The target is sarcosine oxidase subunit gamma from Sphingomonadales, or possibly one domain of it. Target sequence: MILPGNATVTDATSIIALPAAPLHALEIWSNPQDLATRVHKALGFALPPMNRSAGNAAITLLRYEPTVWLVEGDTSVLADTLGDDGALTAIGGGIVRFRIAGPGWRELLLEGGVFDTSPAALPVGATAATVIDHVGVRLFATSEDACIVYVPASYAQSLHHFWEEALPLLGA

The site centres on a target loop running from G113 to D116 and a strand from A129 to V131. Around them lie the acidic E107 and E111, a helix bearing F162 and L169, and loops carrying M50, P66 and H134.

The binder is an 84-residue minibinder that meets this site with two helices. Starting sequence: DSERDERILFILLRILRLIKNFPDQVEFAYDKLERYADADDEDDEDGKEFREEYIAEIERVFQHFRERMLELLLQLEEALREDQ

Computed backbone of the complex, before any changes:
């Protein structure tokens, strides 16, 4: 029995704005080796390297640039860890998270940008800062079938609209 | 006939988007590099490695644009020739 649906890529791929959640920027400006050791001890895992992620059930860290990590989740464990060598800054009020899920997620990201989203360039657990449809965004490949895109809140509606218009073009 | 025309229009739209987005992607990649051009300690070997990675990223943006454009142009050629 042959199932209908030759446009399975566009039909099976979804774009969903996630509920608001706390986000912080962790910045390190001095004593980076010492601070990384202290953060490792506090978290139970090491700070991720450039363009990678690390986390547990309570907290996820994403590295998009050399001295700044995006932090999702409960930052209370880090409250006394940074001292004078860095800071946590709440940034979640200005960011909307989109989950793009389904077989077309990598290809959808290509429609608004000129960057490599293949599994070799953006494997599961990888992060990238880039631009999509003139908007600076942060990417996080969460699984083989999905990513999260962190979008400035002021551009979230227009970027969502762009993706909905681009989605039918996949597989054409 | 109508389906062929719609397919051609979709391919052309994707080509136009690629052309429109290319300068923005190049600018974004150079902005990353510029952020680290004069900000690091000259003895900072880690900063030097990040700069080299961003230069390579710029090269990959140009190569990816070329490859993607060729893919779309080949799809367009195929669509135009299906009618005999």
């Amino acid at each position: 029995m042959i199932l209908p649906g030759n446009a399975t890529v566009t039909d099976a791929t979804s774009i969903i704005a996630l509920p608001a959640a706390p986000l912080h920027a962790l910045e390190i400006w001095s004593n980076p080796q010492d601070l990384a050791t202290r953060v490792h001890k506090a978290l139970g895992f090491a700070l991720p390297p450039m363009n990678r992620s690390a986390g547990n059930a309570a907290i996820t860290l994403l590295r998009y640039e050399p001295t700044v990590w995006l932090v999702e989740g409960d930052t209370s464990v880090l409250a006394d860890t940074l001292g004078d060598d860095g800071a946590l800054t709440a940034i979640g009020g200005g960011i909307v998270r989109f989950r793009i899920a389904g077989p077309g997620w990598r290809e959808l990201l290509l429609e608004g940008g000129v960057f490599d989203t293949s599994p070799a360039a953006l494997p599961v657990g990888a992060t990238a800062a880039t631009v999509i449809d003139h908007v600076g965004v942060r990417l996080f490949a969460t699984s083989e079938d999905a990513c999260i895109v962190y979008v400035p809140a002021s551009y979230a509606q227009s970027l969502h609209h762009f993706w909905e218009e681009a989605l039918p073009l996949l597989g054409a | 006939d109508s389906e062929r025309d719609e397919r051609i229009l979709f391919i052309l739209l994707r080509i136009l988007r690629l052309i429109k987005n290319f300068p923005d992607q190049v600018e974004f990649a150079y902005d990353k590099l510029e952020r680290y051009a004069d900000a690091d300690d000259e003895d900072d070997e880690d900063g030097k490695e990040f700069r080299e990675e961003y230069i390579a990223e710029i090269e990959r943006v140009f190569q990816h644009f070329r490859e993607r454009m060729l893919e779309l142009l080949l799809q367009l050629e195929e669509a135009l020739r299906e009618d005999q």

All structures and binding outcomes here are computed, not measured. Each trial mutates the parent sequence, meaning the best binder so far.

Trial 1 changes F to A at position 10 in the first helix, where the ring rests against target L169. Computed against the parent sequence, the mutation is positive for binding and is kept. Alanine only grazes target L169 and A172, so the ring seems dispensable, though the contacts do not explain the gain.

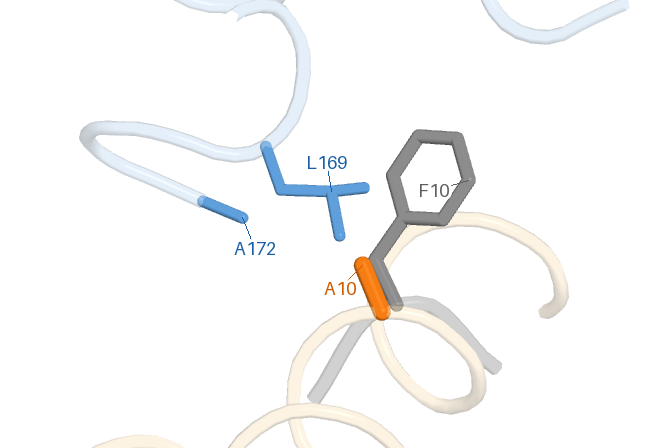
F to A at position 10 beside target L169 and A172, with the old side chain gray, the new one orange and target residues blue. Throughout, dashed lines are the polar contacts of just the one model drawn; the text follows the consensus of the predictions, so the two can differ.

Trial 2 changes F to Y at position 50 in the second helix, which lies against target M50 and P66. The change is predicted to be neutral for binding and is not kept. Tyrosine touches the same pair, and its hydroxyl apparently adds little.

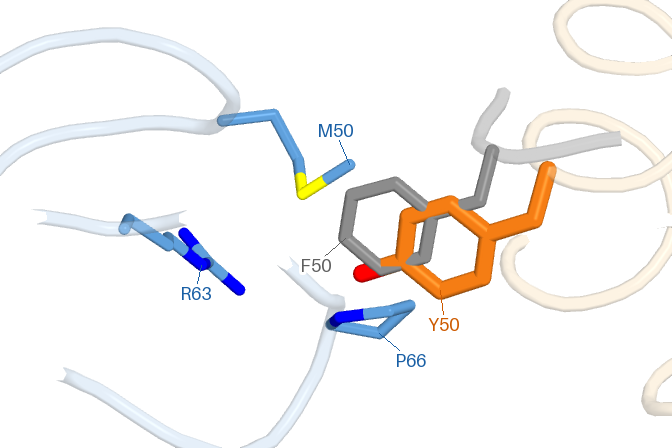
F to Y at position 50, with target M50, R63 and P66.

Trial 3 changes K to Q at position 20, where lysine brushes target H134. With glutamine installed, the design is expected to be an equivalent binder, and the parent stays. Glutamine makes equally faint contact, suggesting that the charge matters little here.

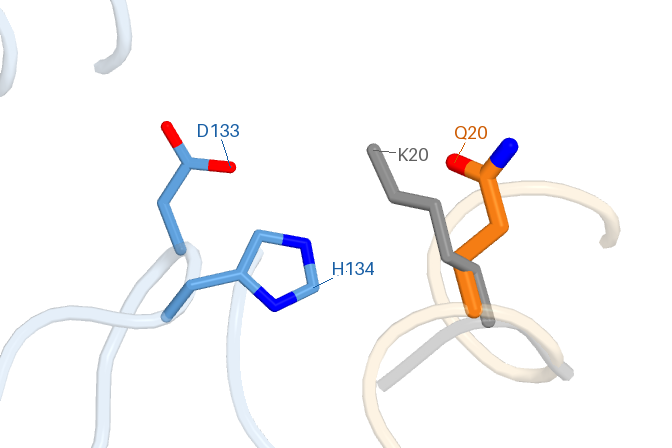
K to Q at position 20, with target D133 and H134.

Trial 4 changes R to M at position 68, a second-helix arginine that forms a salt bridge with target E111. The computed effect on binding is negative, so arginine stays. Methionine settles against target V114, F115 and D116, and the binder shifts. Binder N21 and Q25 gain backbone hydrogen bonds, but R14 loses its salt bridges to target E107 and E111. The new contacts probably cannot repay the lost charge pairing.

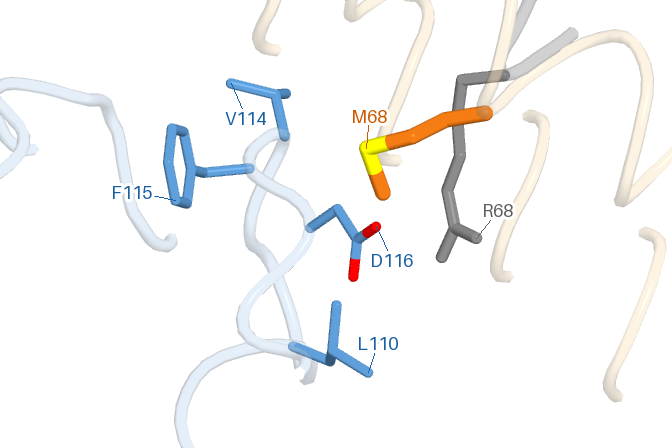
R to M at position 68, with target L110, V114, F115 and D116 and the old binder overlaid on the new pose.

Trial 5 changes Y to A at position 54, removing a ring that leans on target M50. The mutation is modelled as neutral for binding and is not adopted. Alanine has no lasting contact with the target, so this ring seems to contribute little.

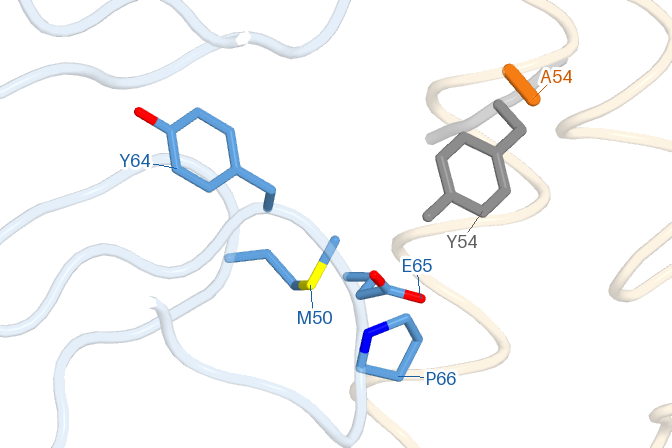
Y to A at position 54, with target M50, Y64, E65 and P66.

Trial 6 changes H to T at position 64, where the second helix meets target V114, F115 and D116. With threonine installed, the design is predicted to be a superior binder and becomes the parent sequence. Threonine still touches target V114 and F115, and binder Q25 now reaches F115 too. A compact side chain may let the target loop sit more comfortably against both helices.

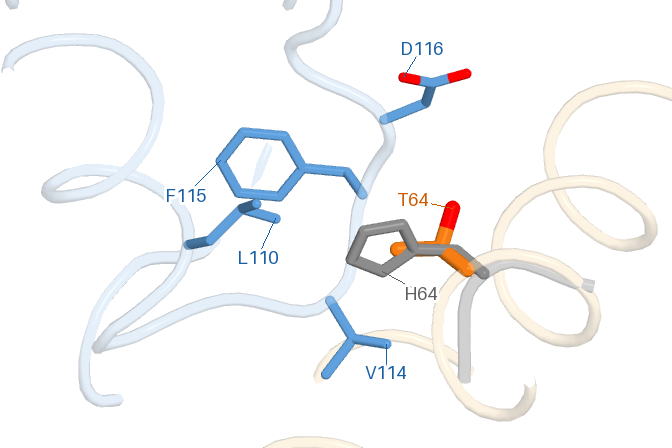
H to T at position 64, with target L110, V114, F115 and D116.

Trial 7 combines F to I at position 28, F to Y at position 50 and R to H at position 68. In the parent, F28 covers target A129, T130 and V131, F50 touches target M50 and P66, and R68 pairs with target E107 and E111. The computed result is strongly negative for binding, and the set is dropped. No reliable bound arrangement emerges. Since the tyrosine was neutral alone, losing the ring at 28 or the charge at 68 is the likelier cause, but the two cannot be separated.

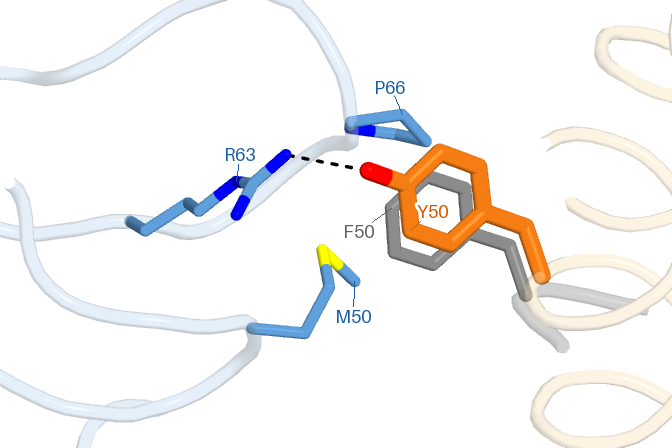
F to Y at position 50, one of the combined mutations, with target M50, R63 and P66.

Trial 8 changes A to H at position 29, a first-helix residue with no stable target contact. The change is predicted to hurt binding badly and is discarded. Histidine makes no stable contact either, while binder D24 loses its packing against target H134 and binder K32 loses its hydrogen bond to the backbone of target A129. The larger side chain may crowd its surroundings and disturb how the helix sits.

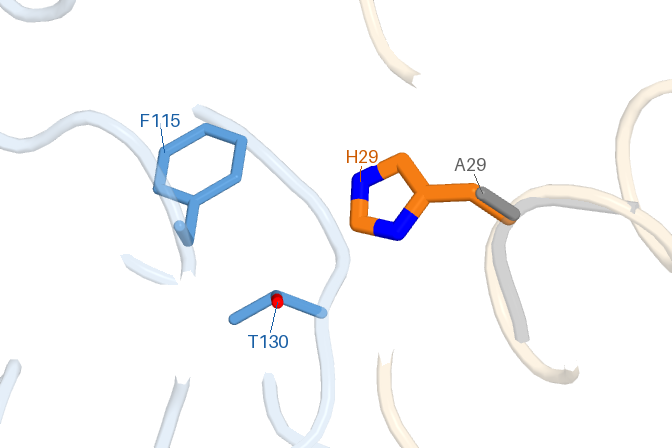
A to H at position 29, with target F115 and T130.

Trial 9 changes R to L at position 17, where arginine pairs with target E111 and lies along F162 and A166. With leucine installed, the design is modelled as an equivalent binder, so the parent stands. Leucine retains only target F162. New polar contacts may compensate: binder K20 engages target D133 and H134, and binder N21 bonds to the backbone of target E111.

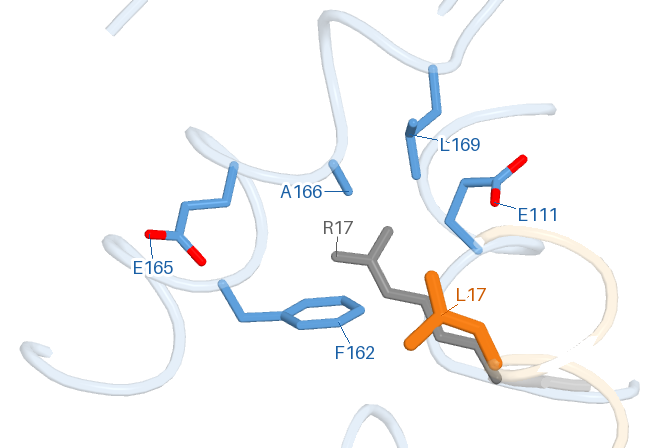
R to L at position 17, with target E111, F162, E165, A166 and L169.

Trial 10 combines Q to N at position 25, R to N at position 60 and Q to K at position 75. Binder Q25 touches target V114 and F115 and hydrogen-bonds to T130 and the V114 backbone. Binder R60 has no regular partner on the target, and Q75 skims target A172. Computed against the parent sequence, the set is positive for binding, and all three mutations carry forward.

Binder N25 keeps those hydrogen bonds, adds one to the backbone of target V131 and nestles against G113 and V114. Binder N60 grazes target D116, while K75 rests on target A172 and bonds to its backbone. Binder I11 and R14 also reach A172, and T64 bonds to the backbone of target D116. The shorter amide may fit better between loop and strand, and lysine may suit the end of the target chain, but no single mutation can take the credit.

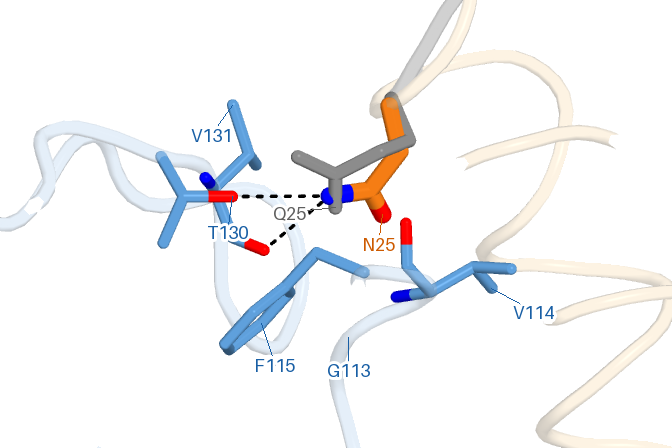
Q to N at position 25, with target G113, V114, F115, T130 and V131.

Trial 11 changes D to E at position 46, a second-helix residue without a persistent target contact. The change is predicted to be neutral for binding and is left out. The longer glutamate forms a salt bridge with target R63, perhaps too exposed to water to add much.

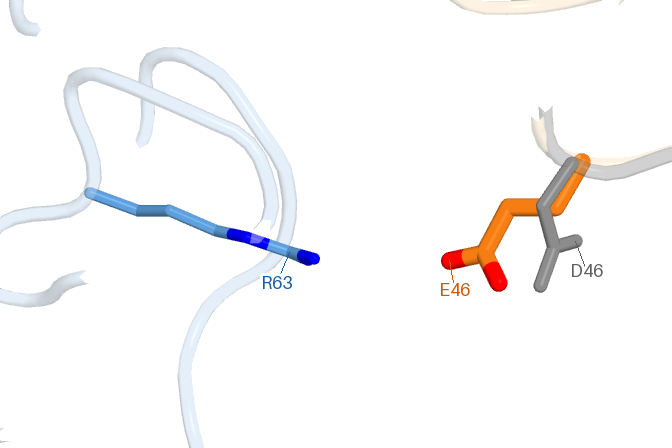
D to E at position 46, with target R63.

Trial 12 changes R to K at position 14. This arginine pairs with target E107 and E111, lies against L169 and bonds to the backbones of L169 and A172. With lysine installed, the design is expected to bind about as well, and the parent is unchanged. Lysine preserves the salt bridges and the L169 contacts, although both it and binder I11 lose touch with target A172. Positive charge on a long side chain may be what counts.

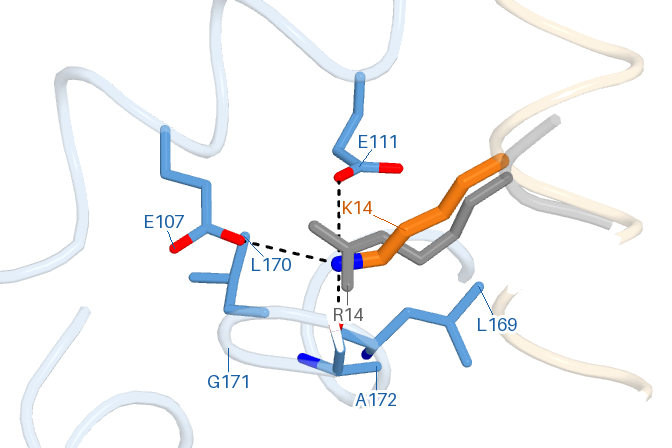
R to K at position 14, with target E107, E111 and L169 through A172.

Trial 13 combines F to V at position 28, E to I at position 57 and T to N at position 64. Binder F28 covers the target strand from A129 to V131, E57 brushes target A129, and T64 holds the target loop from V114 to D116. The computed outcome is strongly negative for binding, and none is kept. The binder cannot be placed with confidence. Both variants lacking F28 behave this way, which points to the ring without isolating it.

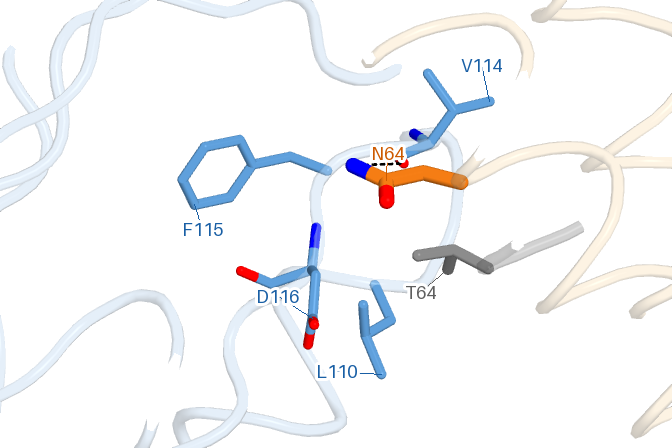
T to N at position 64, with target L110, V114, F115 and D116.

Trial 14 changes D to G at position 43, a binder loop residue with no sustained target contact. The mutation is modelled as neutral for binding and is not retained. Glycine also stays clear of the target, which probably explains the indifference.

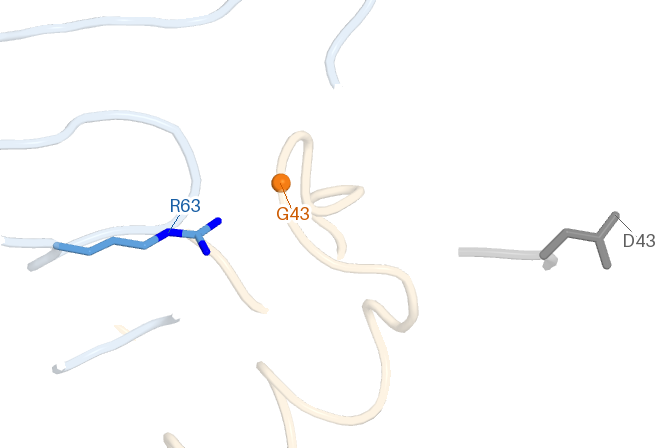
D to G at position 43, with target R63 and the old binder overlaid on the new pose.

Trial 15 combines D to I at position 24, Y to A at position 36 and T to F at position 64. Binder D24 hydrogen-bonds to target H134, Y36 rests on target P66, and T64 touches target V114 and F115 while bonding to the D116 backbone. With these installed, the design is predicted to be an inferior binder and is set aside.

Binder I24 contacts target V131 and H134, A36 no longer reaches the target, and F64 spreads over target L110 and V114 through D116. The hydrogen bonds from positions 24 and 64 vanish, as do those from binder N21 and N25 to the backbones of target G112 and V131. Extra hydrophobic contact seems a poor trade for these bonds, though the missing tyrosine may also matter.

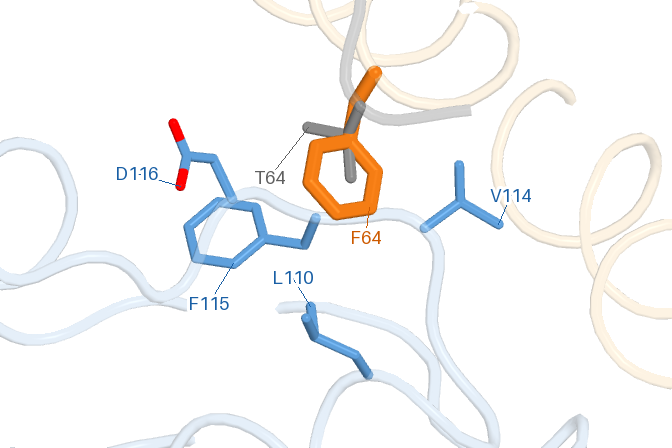
T to F at position 64, with target L110, V114, F115 and D116.

Trial 16 changes E to M at position 53, which sits against target M50. Computed against the parent sequence, it is flat for binding and is not kept. Methionine touches the same residue. Binder V61 gains contact with target V114 while binder N21 and N25 each lose a backbone hydrogen bond, and these effects may cancel.

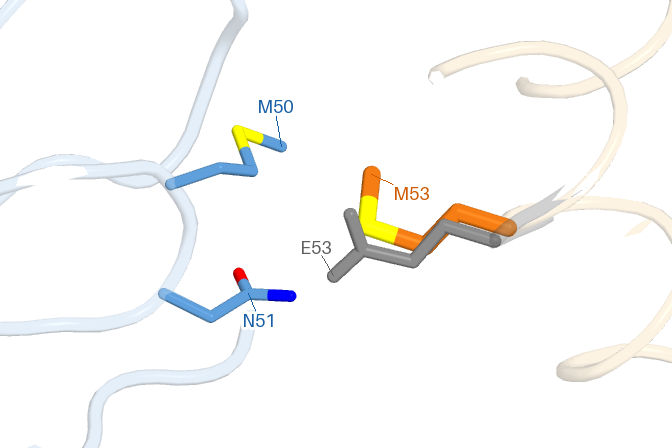
E to M at position 53, with target M50 and N51.

The best design overall comes from trial 10 and is predicted to bind far better than the start, with a confidently modelled interface. Its new residues are A10, N25, N60, T64 and K75. Final sequence: DSERDERILAILLRILRLIKNFPDNVEFAYDKLERYADADDEDDEDGKEFREEYIAEIENVFQTFRERMLELLLKLEEALREDQ

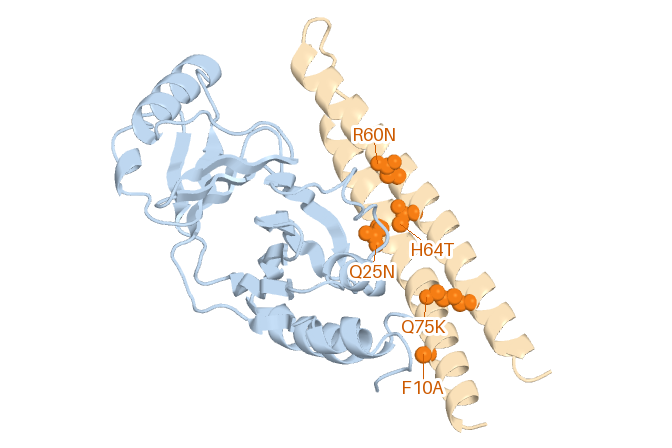
The final complex, with the target pale blue, the binder pale orange and side chains that differ from the start as orange spheres.

For this target, the predictions favor long, positively charged side chains at binder positions 14 and 68, facing target E107 and E111. Arginine or lysine serves at 14, while arginine outperforms methionine at 68. Along target G112 to D116, they favor compact hydrogen-bonding residues, namely binder N21, N25 and T64, with D24 nearby bonding to target H134. An aromatic ring at binder position 28 appears to anchor the target strand from A129 to V131, and K75 may help at target A172, though both inferences rest on combined mutations.

Binder position 10 does better with alanine than phenylalanine, and positions 17, 20, 43, 46, 50, 53 and 54 tolerate the single mutations tried without gaining from them. The predictions argue against bulk at 29 and loss of charge at 68 and, less certainly, against shrinking F28 or replacing the hydrogen-bonding residues at 24 and 64 with hydrophobic ones.